The binder covers a patch where helix meets strand on an Lrp/AsnC family transcriptional regulator from Candidatus Bathyarchaeota. The patch mixes hydrophobic and charged side chains with exposed backbone, and the binder is a nanobody. Every structure and binding effect described here is predicted by computation, not measured.

The target sequence is: MPIAFVLINAEIGSEGEVLQALRDIEGIEEAYSVYGVYDIVAKVKAESMDKLKDIVTWRIRRLNKVRSTLTMIVIEEMQR

The starting nanobody is: EVQLVESGGGLVQAGGSLRLSCVASGIDVEYYILAWYRQPPGNERDWVATIVGDKIYYADSVKGRFTVSRDNAKNTLYLQMNSLEPEDTATYYCWDFEHDIWGQGTLVTVSS

The predicted pose of the binder on its target:
Amino acid sequence: MPIAFVLINAEIGSEGEVLQALRDIEGIEEAYSVYGVYDIVAKVKAESMDKLKDIVTWRIRRLNKVRSTLTMIVIEEMQR
Amino acid sequence: EVQLVESGGGLVQAGGSLRLSCVASGIDVEYYILAWYRQPPGNERDWVATIVGDKIYYADSVKGRFTVSRDNAKNTLYLQMNSLEPEDTATYYCWDFEHDIWGQGTLVTVSS
């Protein structure tokens, strides 16, 4: 199953609102407020690349107060 | 400015082959996540394949018949389509994940 990390910048003062809105999006496994160039990091898991695209483009990028996103697709996971 | 331009579509008989091209500008095809989609006449746009670095994801309906490749020197993404069938008739689009940019599309018609 494809996995992505989506970096999210929110409008100033709306970071908490955006973080809470992510809870309603199916396919988001984890989301974190972070300190840095971006405000939020979300881990997204989907059944296909097409479903992953729908989550990122139609759900995350369409949230109110989301200014921009940057998406990184996982190509390999660390083995334990 | 990111632009994607598809070409190579046309009329082909069932069982035939065709290679589509998507020439990119404003991005490097080597470093961006790109996809092929298709829209059959009168239907919604369907996912065909996505390339992420050296990894390629295919829709089940095209696995084994279609192959994605790229030529970094020409900044071009390719879709090699083999064993074509009438249900492969569609307008084929190249898509850039990060910028949400579509090409104009190239029409493929497969006759029986």
């Amino acid at each position: 199953m494809p996995i992505a990390f989506v970096l999210i910048n929110a409008e100033i003062g709306s970071e908490g609102e955006v973080l809470q809105a992510l809870r309603d999006i199916e396919g988001i496994e984890e989301a974190y407020s972070v300190y840095g160039v971006y405000d939020i990091v979300a881990k997204v898991k989907a059944e296909s690349m097409d479903k992953l695209k729908d989550i990122v483009t139609w759900r995350i990028r369409r949230l109110n107060k989301v200014r921009s996103t940057l998406t990184m697709i996982v190509i390999e996971e660390m083995q334990r | 400015e990111v632009q994607l331009v598809e070409s190579g579509g046309g009329l082909v008989q069932a069982g035939g082959s065709l290679r589509l091209s998507c020439v990119a500008s404003g991005i490097d095809v080597e470093y961006y996540i790109l996809a092929w989609y298709r829209q059959p006449p009168g239907n919604e746009r369907d996912w065909v394949a996505t390339i992420v670095g050296d990894k390629i994801y295919y829709a089940d309906s095209v696995k084994g018949r279609f192959t994605v490749s790229r030529d970094n020197a020409k900044n071009t993404l390719y879709l090699q389509m083999n064993s074509l069938e009438p249900e492969d008739t569609a307008t084929y689009y190249c898509w850039d994940f990060e910028h949400d940019i579509w090409g104009q599309g190239t029409l493929v018609t497969v006759s029986s």

Residues are numbered sequentially along each chain, with no antibody numbering scheme. Each step alters the baseline, the best design so far, and is judged against it. Residues belong to the nanobody unless identified as the target's.

We begin with Y57L and E98W. Tyr57 in CDR2 rests on target Met49, while Glu98 in CDR3 lies against target Leu70 and hydrogen-bonds to target Arg61 and the backbone of target Thr71. The pair is predicted to be strongly deleterious. No reliable pose emerges, so lost aromatic packing and a bulky ring in a polar site are both only suspects.

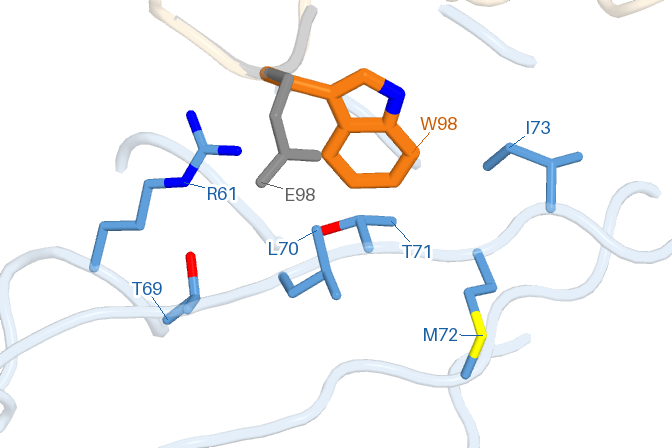
E98W, laid onto the earlier design's pose near target Arg61, Leu70 and Thr71, with the old side chain gray, the new one orange and target residues blue. In every panel, a dashed line is a polar contact in that particular model; some don't hold up in repeat predictions, and the text doesn't count them.

Next come F97Y and E98Q, neighbours in CDR3. Phe97 sits against target Lys53, Val56 and Thr71, its backbone bonded to target Arg61, and Glu98 holds the strand. This step is predicted to be strongly deleterious too. Both new residues keep the old contacts and add hydrogen bonds to target backbone, Tyr97 at Lys53 and Gln98 at Thr69. Burying a hydroxyl, or removing a negative charge near the arginine, may cost more than those bonds return.

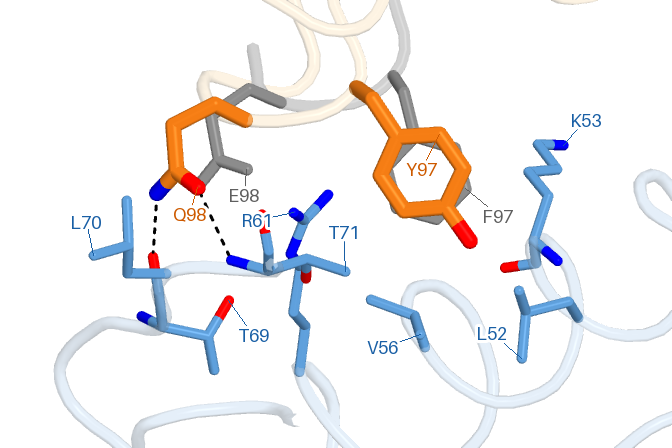
F97Y and E98Q with target Lys53, Val56, Arg61, Thr69 and Thr71.

I56T alters a CDR2 residue with no lasting target contact, and F97L replaces the ring lying on target Lys53, Val56 and Thr71. Together they are predicted to be deleterious. Leu97 retains only Thr71 of the three, though Lys55 now meets target Ile75. Leucine probably underfills the site, but Thr56 could contribute.

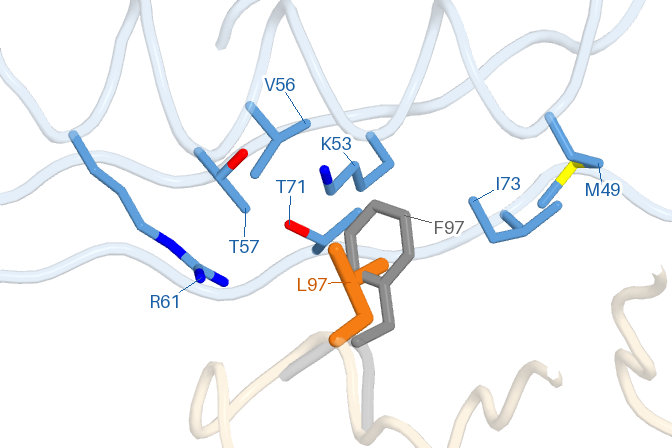
F97L with target Lys53, Val56 and Thr71.

T50V and F97M change the CDR2 threonine touching target Met49 and the same phenylalanine between helix and strand. The predicted effect is strongly deleterious, and the complex cannot be placed with confidence. Either the missing hydroxyl or the exchange of a rigid ring for a flexible chain could be responsible.

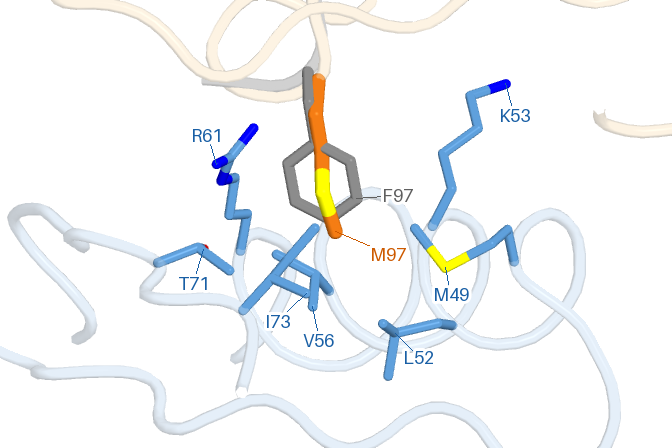
F97M with target Lys53, Val56 and Thr71.

F97W, on its own, enlarges the ring that contacts target Lys53, Val56 and Thr71. It is predicted to be beneficial and enters the baseline. Trp97 keeps those partners, reaches target Met49, Leu52 and Ile73, and hydrogen-bonds to target Thr71. Glu98 gives up its backbone bond to target Arg61 but pairs with it through a salt bridge. The indole seems to fill a largely hydrophobic hollow that phenylalanine only partly occupies.

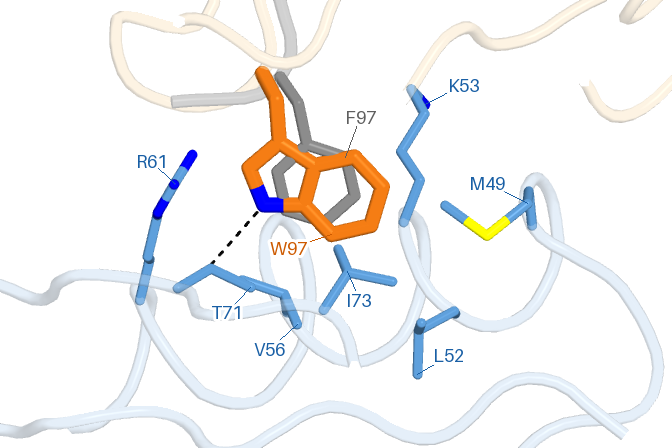
F97W with target Met49, Leu52, Lys53, Val56, Thr71 and Ile73.

T50I puts a larger, nonpolar side chain where threonine meets target Met49. This is predicted to be strongly deleterious. Ile50 still touches the methionine, but framework Trp47 no longer does, suggesting that the packing here is easily disturbed.

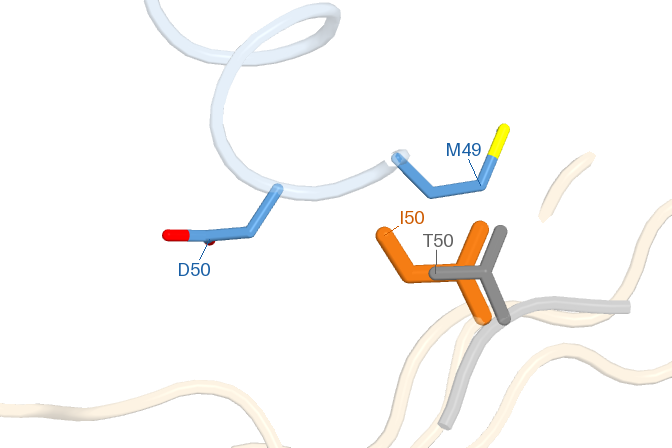
T50I beside target Met49 and Asp50.

Y57L returns with E98H, replacing the tyrosine on target Met49 and the glutamate that bridges to target Arg61 and grips target Leu70 and Thr71. Again the prediction is strongly deleterious, with no trustworthy pose. Histidine cannot supply the negative charge, but both steps with Leu57 lose the pose, so position 98 need not be the cause.

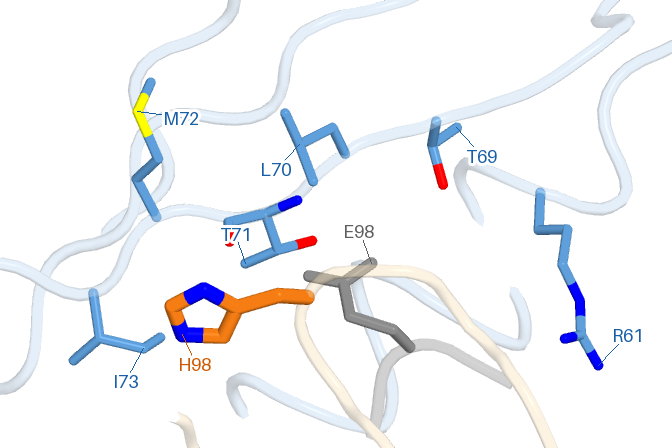
E98H with target Arg61, Leu70 and Thr71.

I33V trims a carbon from the CDR1 residue lying on target Ile73. The change is predicted to be strongly deleterious. Val33 keeps that contact and Tyr57 picks up target Pro2, but Trp95 leaves target Thr57, and target Arg61 loses both the Trp97 backbone bond and the Glu98 salt bridge. The small deletion apparently shifts how CDR3 sits.

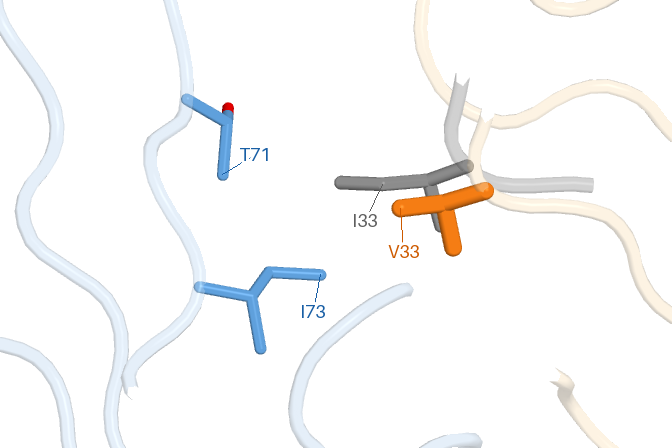
I33V beside target Thr71 and Ile73.

With T50A, the threonine against target Met49 shrinks to a methyl group. A strongly deleterious effect is predicted, and no dependable pose is found. Since isoleucine also fares badly, threonine's particular size and hydroxyl may both matter.

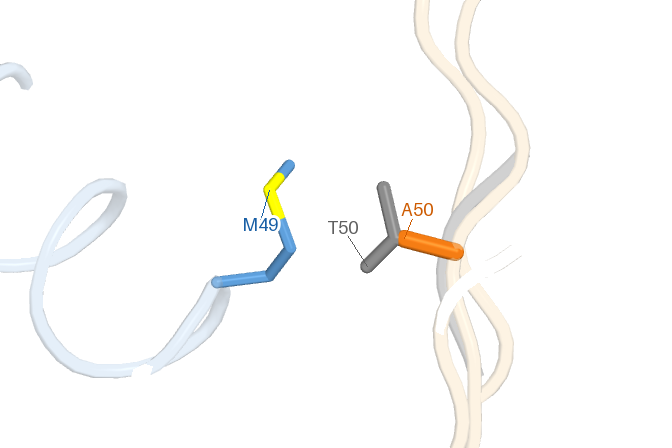
T50A beside target Met49.

Y57I swaps the ring on target Met49 for a branched aliphatic chain. It too is predicted to be strongly deleterious. Ile57 loses the methionine and only grazes target Ile75. Lys55 gains packing on that isoleucine and Glu98 regains its backbone bond to target Arg61, but neither compensates. Methionine packs well against aromatic faces, which is probably part of what tyrosine provides.

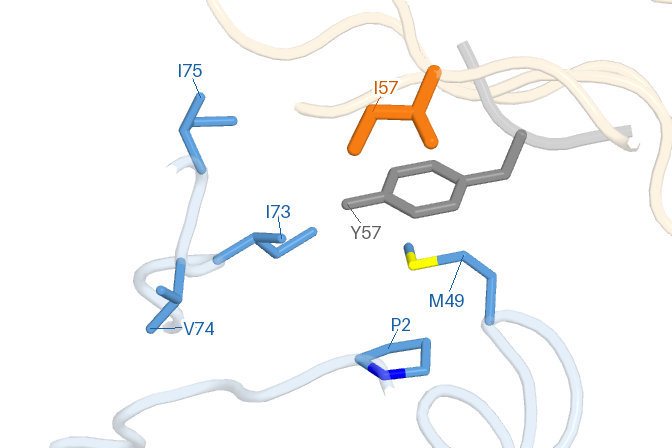
Y57I with target Met49 and Ile75.

K55V and D100N alter two peripheral residues: Lys55 in CDR2 brushes target Ile75, and Asp100 in CDR3 brushes target Arg61. The combination is predicted to be deleterious. Val55 makes firmer contact with the isoleucine, while Asn100 stays marginal. The contacts do not explain the result, though losing an acid near the arginine might.

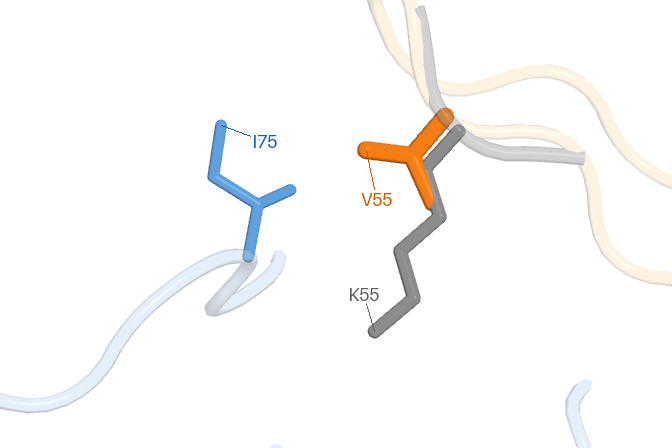
K55V beside target Ile75.

T50H and Y57F change two residues that both lean on target Met49. This step is predicted to be strongly deleterious. Both replacements still touch the methionine, and Lys55 settles on target Ile75, so no missing contact accounts for it. Histidine may fit position 50 poorly, or the tyrosine hydroxyl may matter.

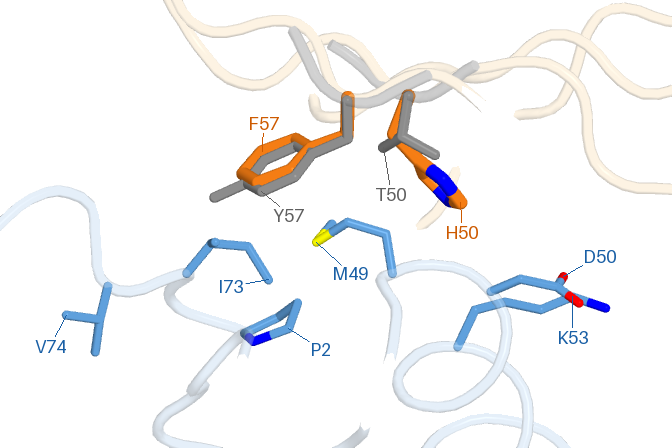
T50H and Y57F with target Met49, Asp50 and Ile73.

K55R lengthens the side chain skimming target Ile75, and Y57H shrinks the ring on target Met49. The pair is predicted to be deleterious. Arg55 lies along the isoleucine and hydrogen-bonds to its backbone, while His57 stays on the methionine. The smaller, more polar ring is the likelier liability, although the changes are not separated.

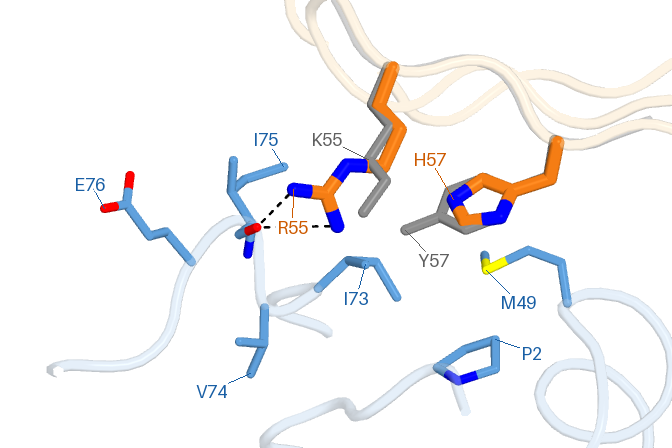
K55R and Y57H with target Met49, Val74 and Ile75.

K55R is then paired with W95L, so the lysine near target Ile75 changes along with the CDR3 tryptophan covering target Lys53 and Thr57. The result is predicted to be beneficial, and both changes join the baseline. Arg55 makes the same backbone bond as before, and Leu95 touches only target Lys53. Trp47 gains target Ser48, Trp97 bonds to the backbone of target Met49, and the backbone bond to target Arg61 passes from Trp97 to Glu98. Meanwhile Tyr37 leaves target Lys53 and Trp97 leaves target Val56. The smaller leucine may let the interface resettle, but neither change can take the credit alone.

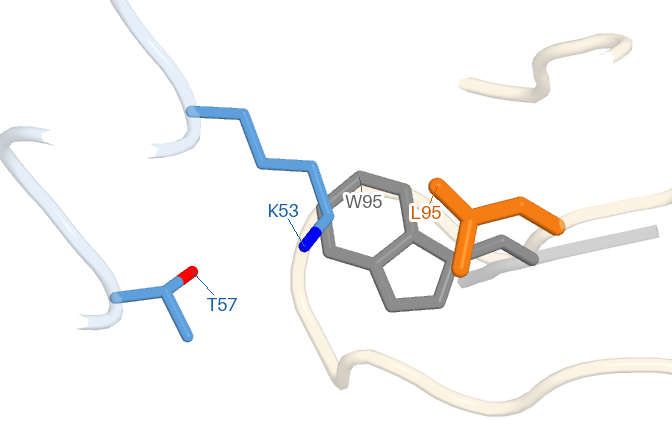
W95L beside target Lys53 and Thr57.

R55Y and Y57F replace the arginine bonded to target Ile75 and the tyrosine on target Met49. Their predicted effect is deleterious. Both rings pack against the same partners, but the hydrogen bond from position 55 disappears. That loss is a plausible cause, as is the missing hydroxyl at 57.

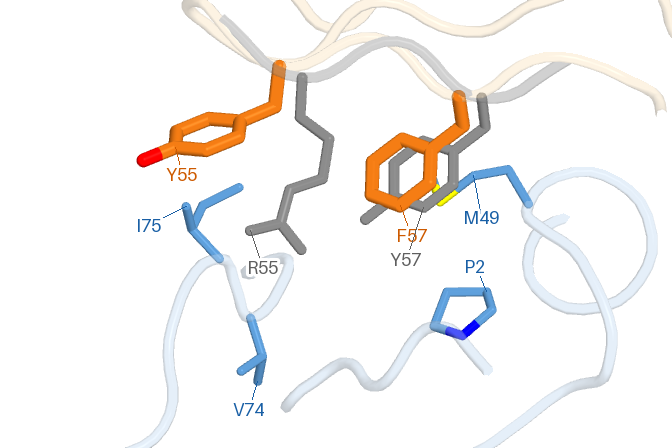
R55Y and Y57F with target Met49, Val74 and Ile75.

I33V, shortening the residue on target Ile73, now comes with H99E, at a CDR3 position with no persistent target contact. This step is predicted to be beneficial, and both changes are kept. Val33 stays on the isoleucine, Glu99 makes no lasting contact either, and Asp100 gains target Thr57. Added negative charge may suit the nearby target Lys53 and Arg61, or Leu95 may make the valine tolerable. Valine's poor showing on an earlier baseline suggests that context matters.

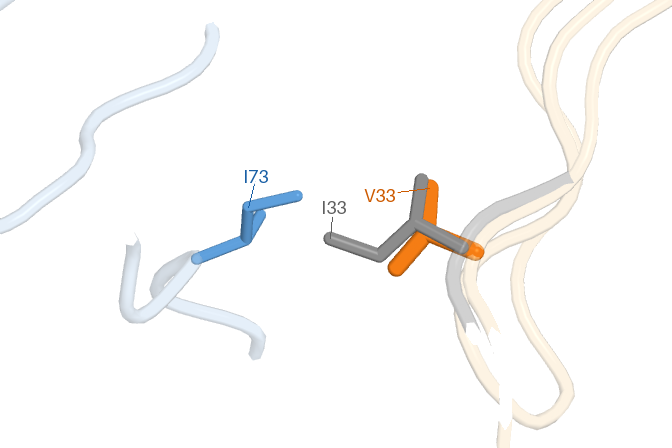
I33V beside target Ile73.

V52I adds a carbon to the CDR2 valine resting on target Ile73. It is predicted to be deleterious, so valine stays. Ile52 keeps that contact and also reaches target Met49, perhaps crowding a residue that is already well surrounded.

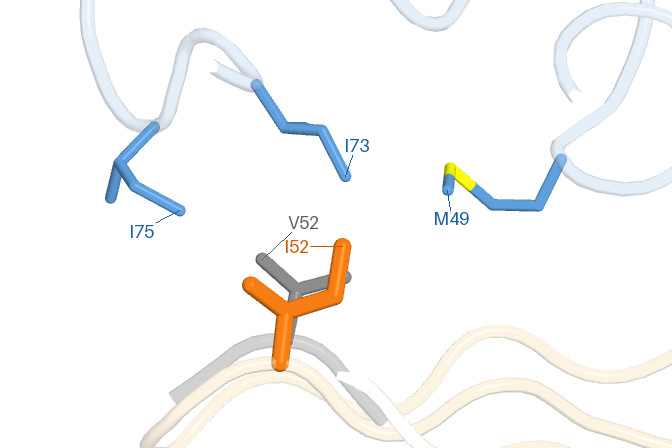
V52I with target Met49, Ile73 and Ile75.

The best design carries I33V, K55R, W95L, F97W and H99E. It is predicted to be a large improvement on the start, with a confidently modelled interface.

Its sequence is: EVQLVESGGGLVQAGGSLRLSCVASGIDVEYYVLAWYRQPPGNERDWVATIVGDRIYYADSVKGRFTVSRDNAKNTLYLQMNSLEPEDTATYYCLDWEEDIWGQGTLVTVSS

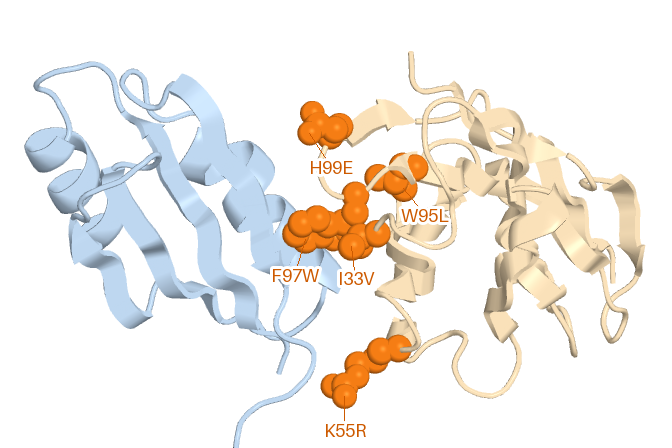
The final complex, with the target pale blue, the binder pale orange and side chains that differ from the start as orange spheres.

On this target, the predictions favor a large aromatic at the centre: Trp97, spanning target Met49, Leu52, Lys53, Thr71 and Ile73. Around it they favor Thr50 and Tyr57 on target Met49, and compact valines on target Ile73, at 52 and, in the final context only, at 33. Framework Tyr37 and Trp47, never varied, hold target Asp50. The basic rim appears to suit acids, with Glu98 bridging to target Arg61 while bonding to target Thr71, and Asp100 bridging to target Lys53. Arg55, bonded to the backbone of target Ile75, is favored together with Leu95, as is Glu99 with Val33.

The predictions argue against replacing Thr50 or Tyr57 and against enlarging Val52. Less firmly, since these changes only come in pairs, they discourage aliphatic chains or tyrosine at 97 and removing the acids at 98 and 100. Extra contacts alone are a poor guide here, as several changes add them and are still predicted to be deleterious.